Scientist: Which surface does this minibinder cover? Its target is PurS, a phosphoribosylformylglycinamidine synthase subunit from Puia.

Target sequence: MTYSVQVKVMPLKELLDPQGKAVMGGLQNLGIRSVNDVRIGKNIYLQIEAGSAEEAKKIAEEAGQKLLANPVMEYFEISVN

Starting binder: SEEEELEELLEIFEEEAKEIIKKLKEEGNEEAAELFKEWFKQFKKHFKKNFKKLKKAGYDLDKIKKMMLANIAETAAFLAALQ

In silico complex, binder last:
């Protein structure tokens, strides 16, 4: 059965996110100045063939751990919606 | 040794970062160059802290190198494109 799973990959919270800082500066230059922080990530959509939702989550966790996130610089969160 | 392997990887990352910073400055992108420099200091520090854990988790050096270089390249491209 095919399961839809999202893997959200974000820069680690304790690390500077230079992409986010650059976007915030750009927003300020456009007159959008009430934005106090920006953090940039990727939302990765997977279609997973599995016998259960639990199995689909485990496959997504393996994908996140082995490929989708840089374990030094990033974290990931998995959701099924 | 692990120490020699770590220093070899750091040297590769440092050379890549140096070229990126030079390019950003040449393009008049001083703010982006400063952001990249500040981030790269944290990049190196965090890599050093986690190197042993990555090897224990089953990553080989070539895979580690590729993932870290990809992170460097993506960051540089985003900063360059935003200007």
């Amino acid at each position: 059965m095919t399961y839809s799973v999202q893997v959200k990959v974000m820069p680690l919270k304790e690390l500077l996110d230079p992409q986010g800082k650059a976007v915030m500066g750009g927003l300020q230059n456009l007159g959008i100045r009430s934005v106090n922080d920006v953090r940039i990530g990727k939302n990765i959509y997977l279609q997973i063939e599995a016998g259960s939702a639990e199995e689909a989550k485990k496959i997504a966790e393996e994908a996140g751990q082995k490929l989708l996130a840089n374990p030094v610089m990033e974290y990931f969160e998995i959701s099924v919606n | 040794s692990e120490e020699e392997e770590l220093e070899e990887l750091l040297e590769i990352f440092e050379e890549e970062a140096k070229e990126i910073i030079k390019k950003l400055k040449e393009e008049g992108n001083e703010e982006a160059a400063e952001l990249f420099k500040e981030w790269f200091k944290q990049f190196k520090k965090h890599f050093k802290k986690n190197f042993k854990k990555l090897k224990k988790a089953g990553y080989d050096l070539d895979k580690i190198k590729k993932m870290m270089l990809a992170n460097i390249a993506e960051t540089a491209a985003f900063l360059a494109a935003l200007q």

Colleague: The binder's second and third helices cover a largely nonpolar patch: the target's loops around L16 and N70 to M73, and its helix from P18 to V23. Target K42 adds a positive charge. All structures and binding effects here are computed and would need checking by experiment.

Scientist: What happens with N50K + M67Q in the binder? N50 has no stable partner, while M67 rests against target N70 and P71.

Colleague: Predicted binding is improved, and this candidate becomes the parent sequence. K50 hydrogen-bonds to the target's P71 backbone and touches its V72, while Q67 stays against target N70. Lysine's longer reach may explain the gain, but neither change is isolated.

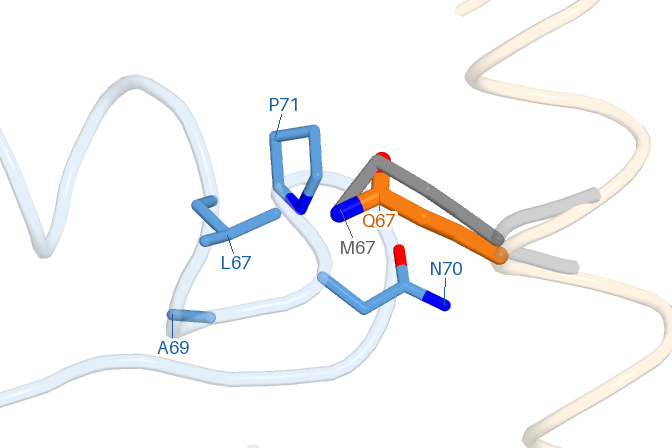
M67Q beside target L67, A69, N70 and P71, with the old side chain gray, the new one orange and target residues blue. Each close-up shows one of several predicted models, with close polar atoms joined by dashes; some don't hold up in repeat predictions, and the text doesn't count them.

Scientist: And H46A + K50T? H46 touches target L12, L15 and V72, and K50 makes that backbone bond.

Colleague: Predicted binding is greatly reduced. A46 retains only target V72, T50 touches target P71 and V72 without the hydrogen bond, and the binder shifts. Threonine is probably too short to replace lysine here, though either change could contribute.

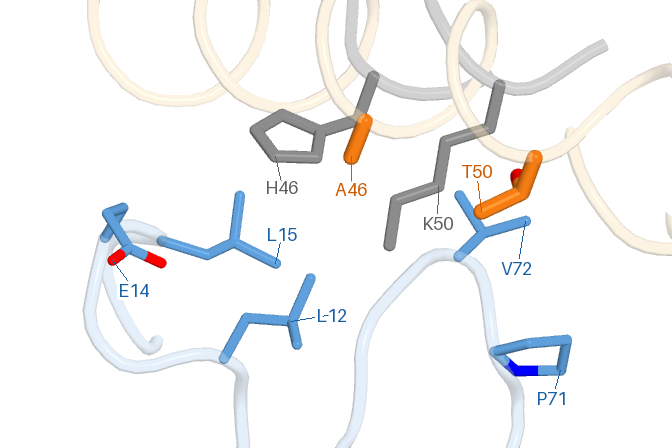
H46A + K50T near target L12, E14, L15, P71 and V72.

Scientist: What about H46A + L61I? The same histidine goes, and L61 has no lasting target contact.

Colleague: This pair is predicted to boost binding, so both changes join the parent sequence. A46 only grazes target V72 and M73, I61 stays off the interface, and K50 adds a bond to the target's V72 backbone. A smaller neighbor may let lysine settle against the loop. That points to K50T in the previous loss, although L61I also differs.

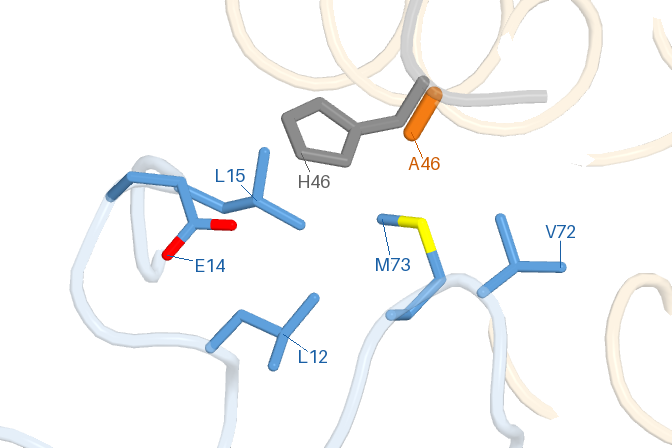
H46A near target L12, E14, L15, V72 and M73.

Scientist: How does Y59W + Q67V fare? Y59 touches target P71, while Q67 now hydrogen-bonds to the target backbone at L67 and A69.

Colleague: It is predicted to diminish binding sharply. W59 still meets target P71 and V67 touches target N70, but valine's side chain cannot hydrogen-bond. Losing those backbone bonds is a plausible cause, with tryptophan possibly contributing.

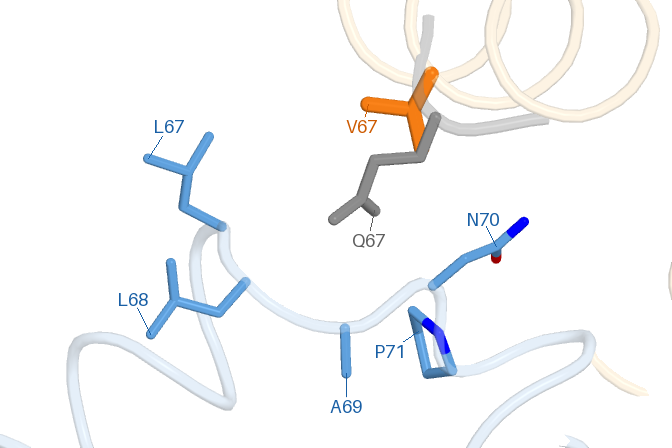
Q67V beside target L67, L68, A69, N70 and P71.

Scientist: And F43M + Y59W? F43 lies against target M73, and Y59 against target P71.

Colleague: Predicted binding is reduced. Both replacements keep those partners, yet K50 loses its bond to target V72, and Q67 its bond to target A69. Both candidates containing W59 fall behind, so its bulk may disturb the fit, but it is not tested alone.

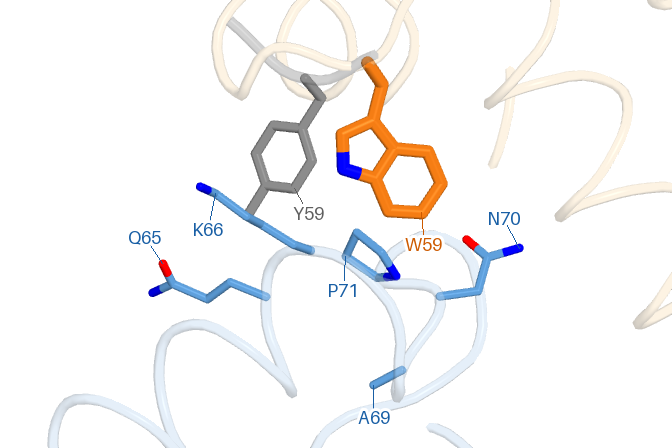
Y59W near target Q65, K66, A69, N70 and P71.

Scientist: What does L35V do? The leucine sits among target L16, P18, K21 and A22.

Colleague: Predicted binding is greatly reduced. Of those target residues, valine reaches only L16. Farther away, Q67's backbone bonds and binder E74's salt bridge disappear. Leucine's extra length seems to help seat the whole binder.

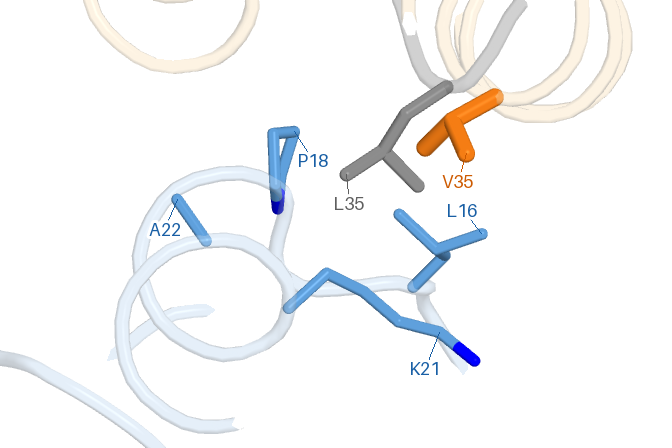
L35V beside target L16, P18, K21 and A22.

Scientist: What about W39L + Q42D? W39 spans target L16, P18 and M73, while Q42 touches target L16 and bonds to its backbone.

Colleague: Together they are predicted to diminish binding substantially. L39 keeps only target P18, and D42 touches target L16 without the bond. Leucine probably cannot bridge the patch as the broad indole ring does, and aspartate lacks glutamine's reach and hydrogen-bond donor.

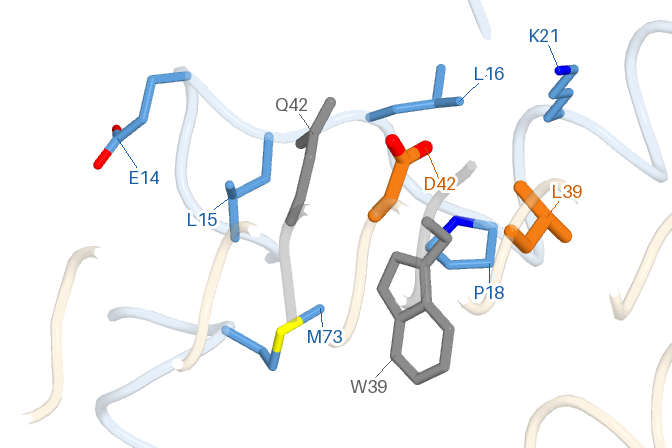
W39L + Q42D near target E14, L15, L16, P18, K21 and M73.

Scientist: And E74L + F78L? Binder E74 forms a salt bridge with target K42, and F78 covers target Q19, V23 and I40.

Colleague: Predicted binding is greatly reduced. No reliable arrangement of the complex emerges, so the new contacts are unknown. Removing both a charge pair and an aromatic surface may leave too little to hold this helix on the target.

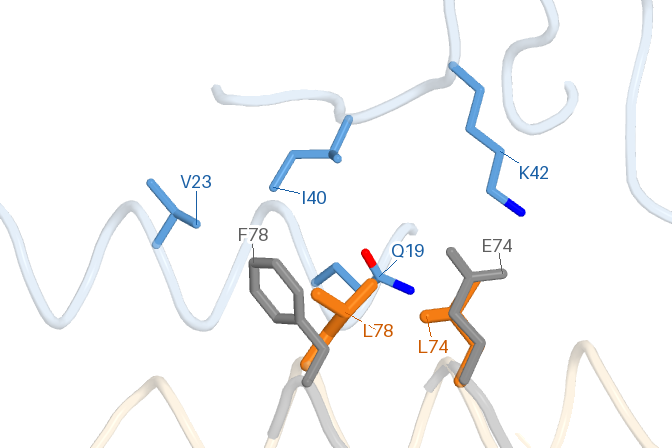
E74L + F78L laid onto the parent sequence's pose, near target Q19, V23, I40 and K42.

Scientist: What about E74K alone, at the position paired with target K42?

Colleague: That is predicted to diminish binding strongly. K74 finds no stable partner, and L35 loses target L16, P18 and K21. Replacing attraction to the target's lysine with repulsion likely unsettles the wider interface.

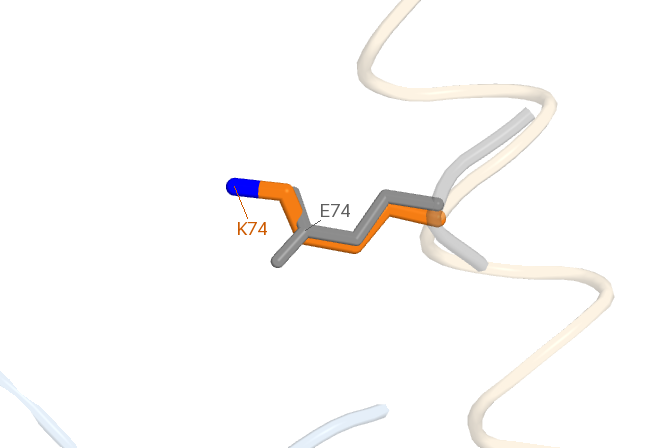
E74K, with the earlier binder laid onto the new pose.

Scientist: How about Q42K + A46V? Q42 bonds to the target's L16 backbone, and A46 lightly brushes its V72 and M73.

Colleague: Predicted binding is reduced by a wide margin. The binder's placement is too uncertain for contacts to explain why. Lysine might disrupt the backbone bond, or branched valine might suit the helix less well than alanine.

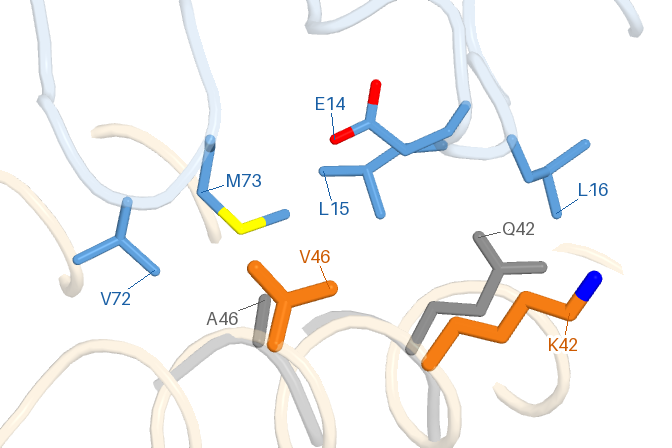
Q42K + A46V laid onto the parent sequence's pose, near target E14, L15, L16, V72 and M73.

Scientist: And K63P + M68F? K63 grazes target K66 and L67, while M68 nestles against target V72 and M73.

Colleague: The pair is predicted to diminish binding greatly. P63 has no lasting contact, and F68 only skims target N70 and M73. Proline may distort the binder's helix, and a rigid ring may fit poorly where flexible methionine sits.

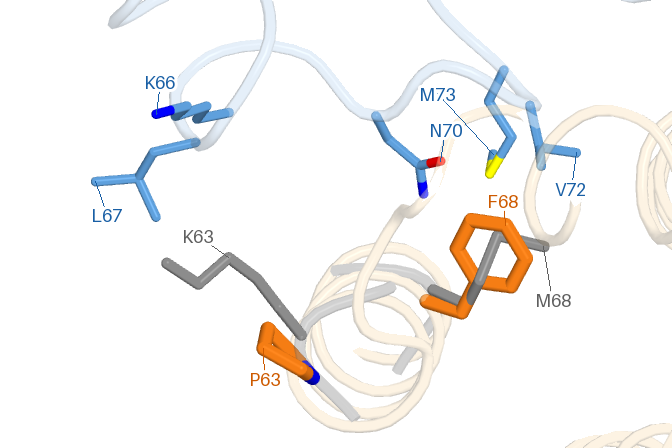
K63P + M68F near target K66, L67, N70, V72 and M73.

Scientist: What does M68Q do alone, at that contact with target V72 and M73?

Colleague: Predicted binding is sharply reduced. Q68 keeps target V72 and hydrogen-bonds to target N70, but loses target M73, and L35 loses much of its contact too. The new bond apparently cannot make up for methionine's nonpolar fit.

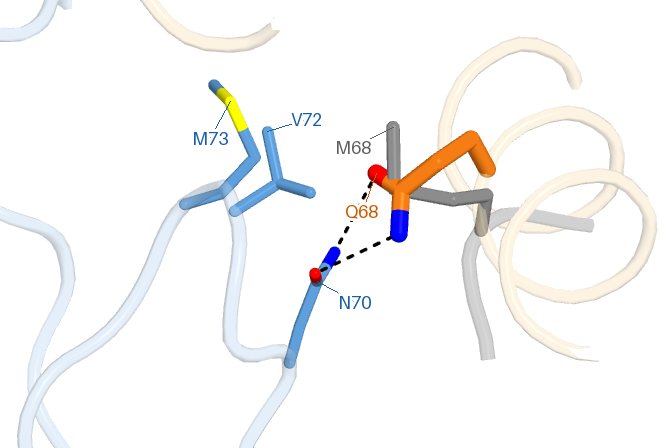
M68Q beside target N70, V72 and M73.

Scientist: What about F78H + L79W? F78 meets target Q19, V23 and I40, and L79 touches target P18.

Colleague: Predicted binding is greatly reduced, with no dependable structure to inspect. Histidine may be too polar for this patch, or tryptophan too large beside the proline.

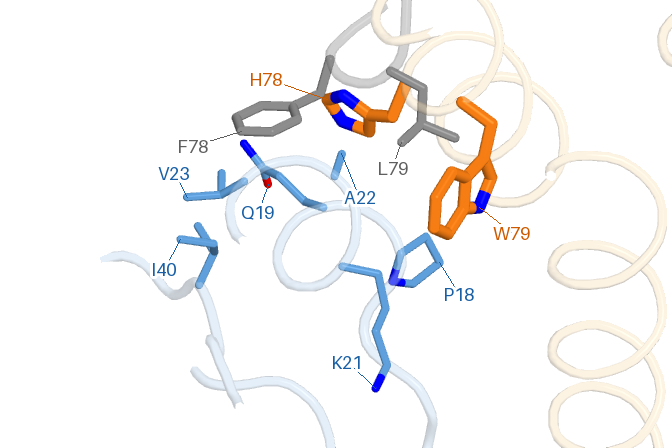
F78H + L79W laid onto the parent sequence's pose, near target P18, Q19, K21, A22, V23 and I40.

Scientist: And F47Q + L82F? F47 rests on target V72, and L82 on target A22 and V23.

Colleague: This candidate is predicted to diminish binding severely. F82 keeps the same partners, but Q47 hardly reaches target V72, and the bonds to the target's V72 and A69 backbone are lost. Reduced nonpolar cover over that loop is a likely cause, though F82's bulk could matter.

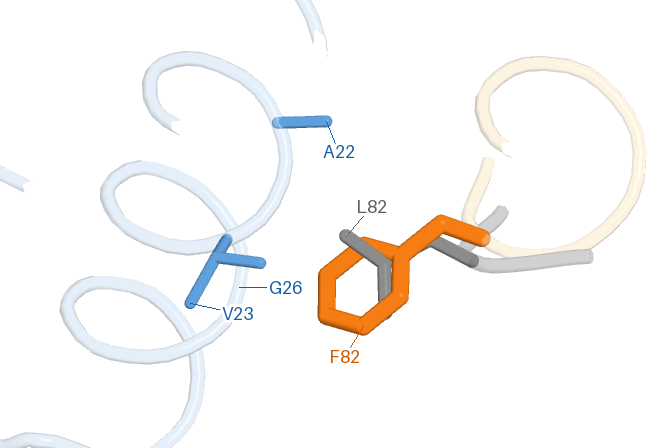
L82F beside target A22, V23 and G26.

Scientist: What happens with T75N? The threonine touches target P18.

Colleague: Predicted binding is improved, and the change enters the parent sequence. N75 keeps that contact and hydrogen-bonds to target Q19. Binder N71 also gains bonds to target N70 and E74, and Q42 reaches target L15. The amide probably helps by adding a polar partner without sacrificing the existing fit.

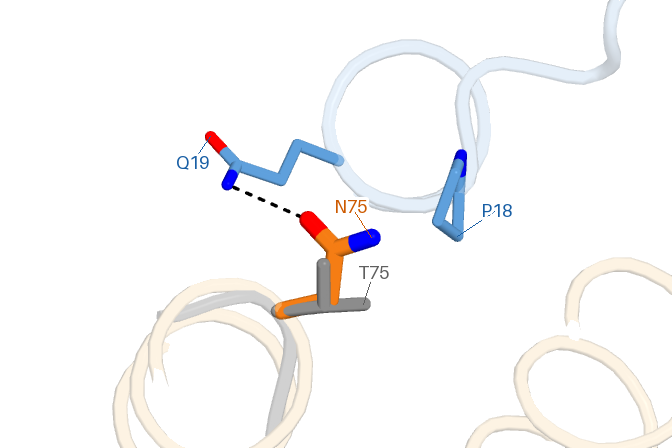
T75N beside target P18 and Q19.

Scientist: How does L35E + M68Y fare? L35 touches target L16, P18, K21 and A22, and M68 meets target V72 and M73.

Colleague: Predicted binding is greatly reduced, and the binder cannot be placed reliably. Glutamate would bring charge onto a mostly nonpolar patch, while tyrosine may be too bulky and rigid. Either could be responsible.

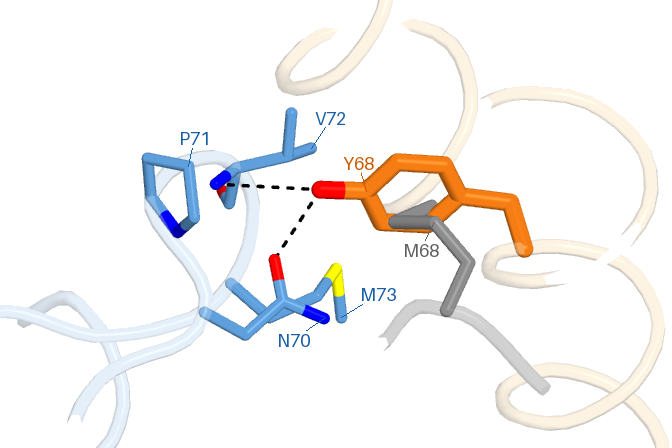
M68Y near target N70, P71, V72 and M73.

Scientist: Which design comes out best overall?

Colleague: The one carrying H46A + N50K + L61I + M67Q + T75N. Its predicted binding is greatly improved over the start, and its interface is modelled with confidence.

Final binder: SEEEELEELLEIFEEEAKEIIKKLKEEGNEEAAELFKEWFKQFKKAFKKKFKKLKKAGYDIDKIKKQMLANIAENAAFLAALQ

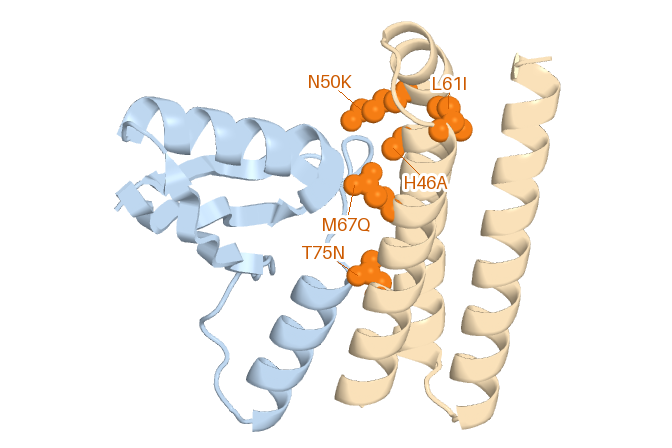
The final complex, with the target pale blue, the binder pale orange and side chains that differ from the start as orange spheres.

Scientist: So what does this target want from a binder?

Colleague: The predictions favor a closely fitted nonpolar core. Binder L35 and W39 cover the region around target L16 and P18. F43, F47 and flexible M68 cover target V72 and M73, while F78, L79 and L82 follow the target helix from P18 to V23.

Around that core, they favor polar side chains with enough reach: K50, Q67 and Q42 for the target's backbone, N75 for its Q19, and a negative charge at binder position 74 for its K42. Small alanine suits binder position 46 when K50 is present.

Single changes argue most directly against shortening L35, making M68 polar or reversing binder E74's charge. Paired changes suggest also avoiding rings at binder position 68, tryptophan at 59, proline at 63, and smaller or more polar replacements for the aromatics at 39, 47 and 78. New hydrogen bonds are favored when the nonpolar fit survives.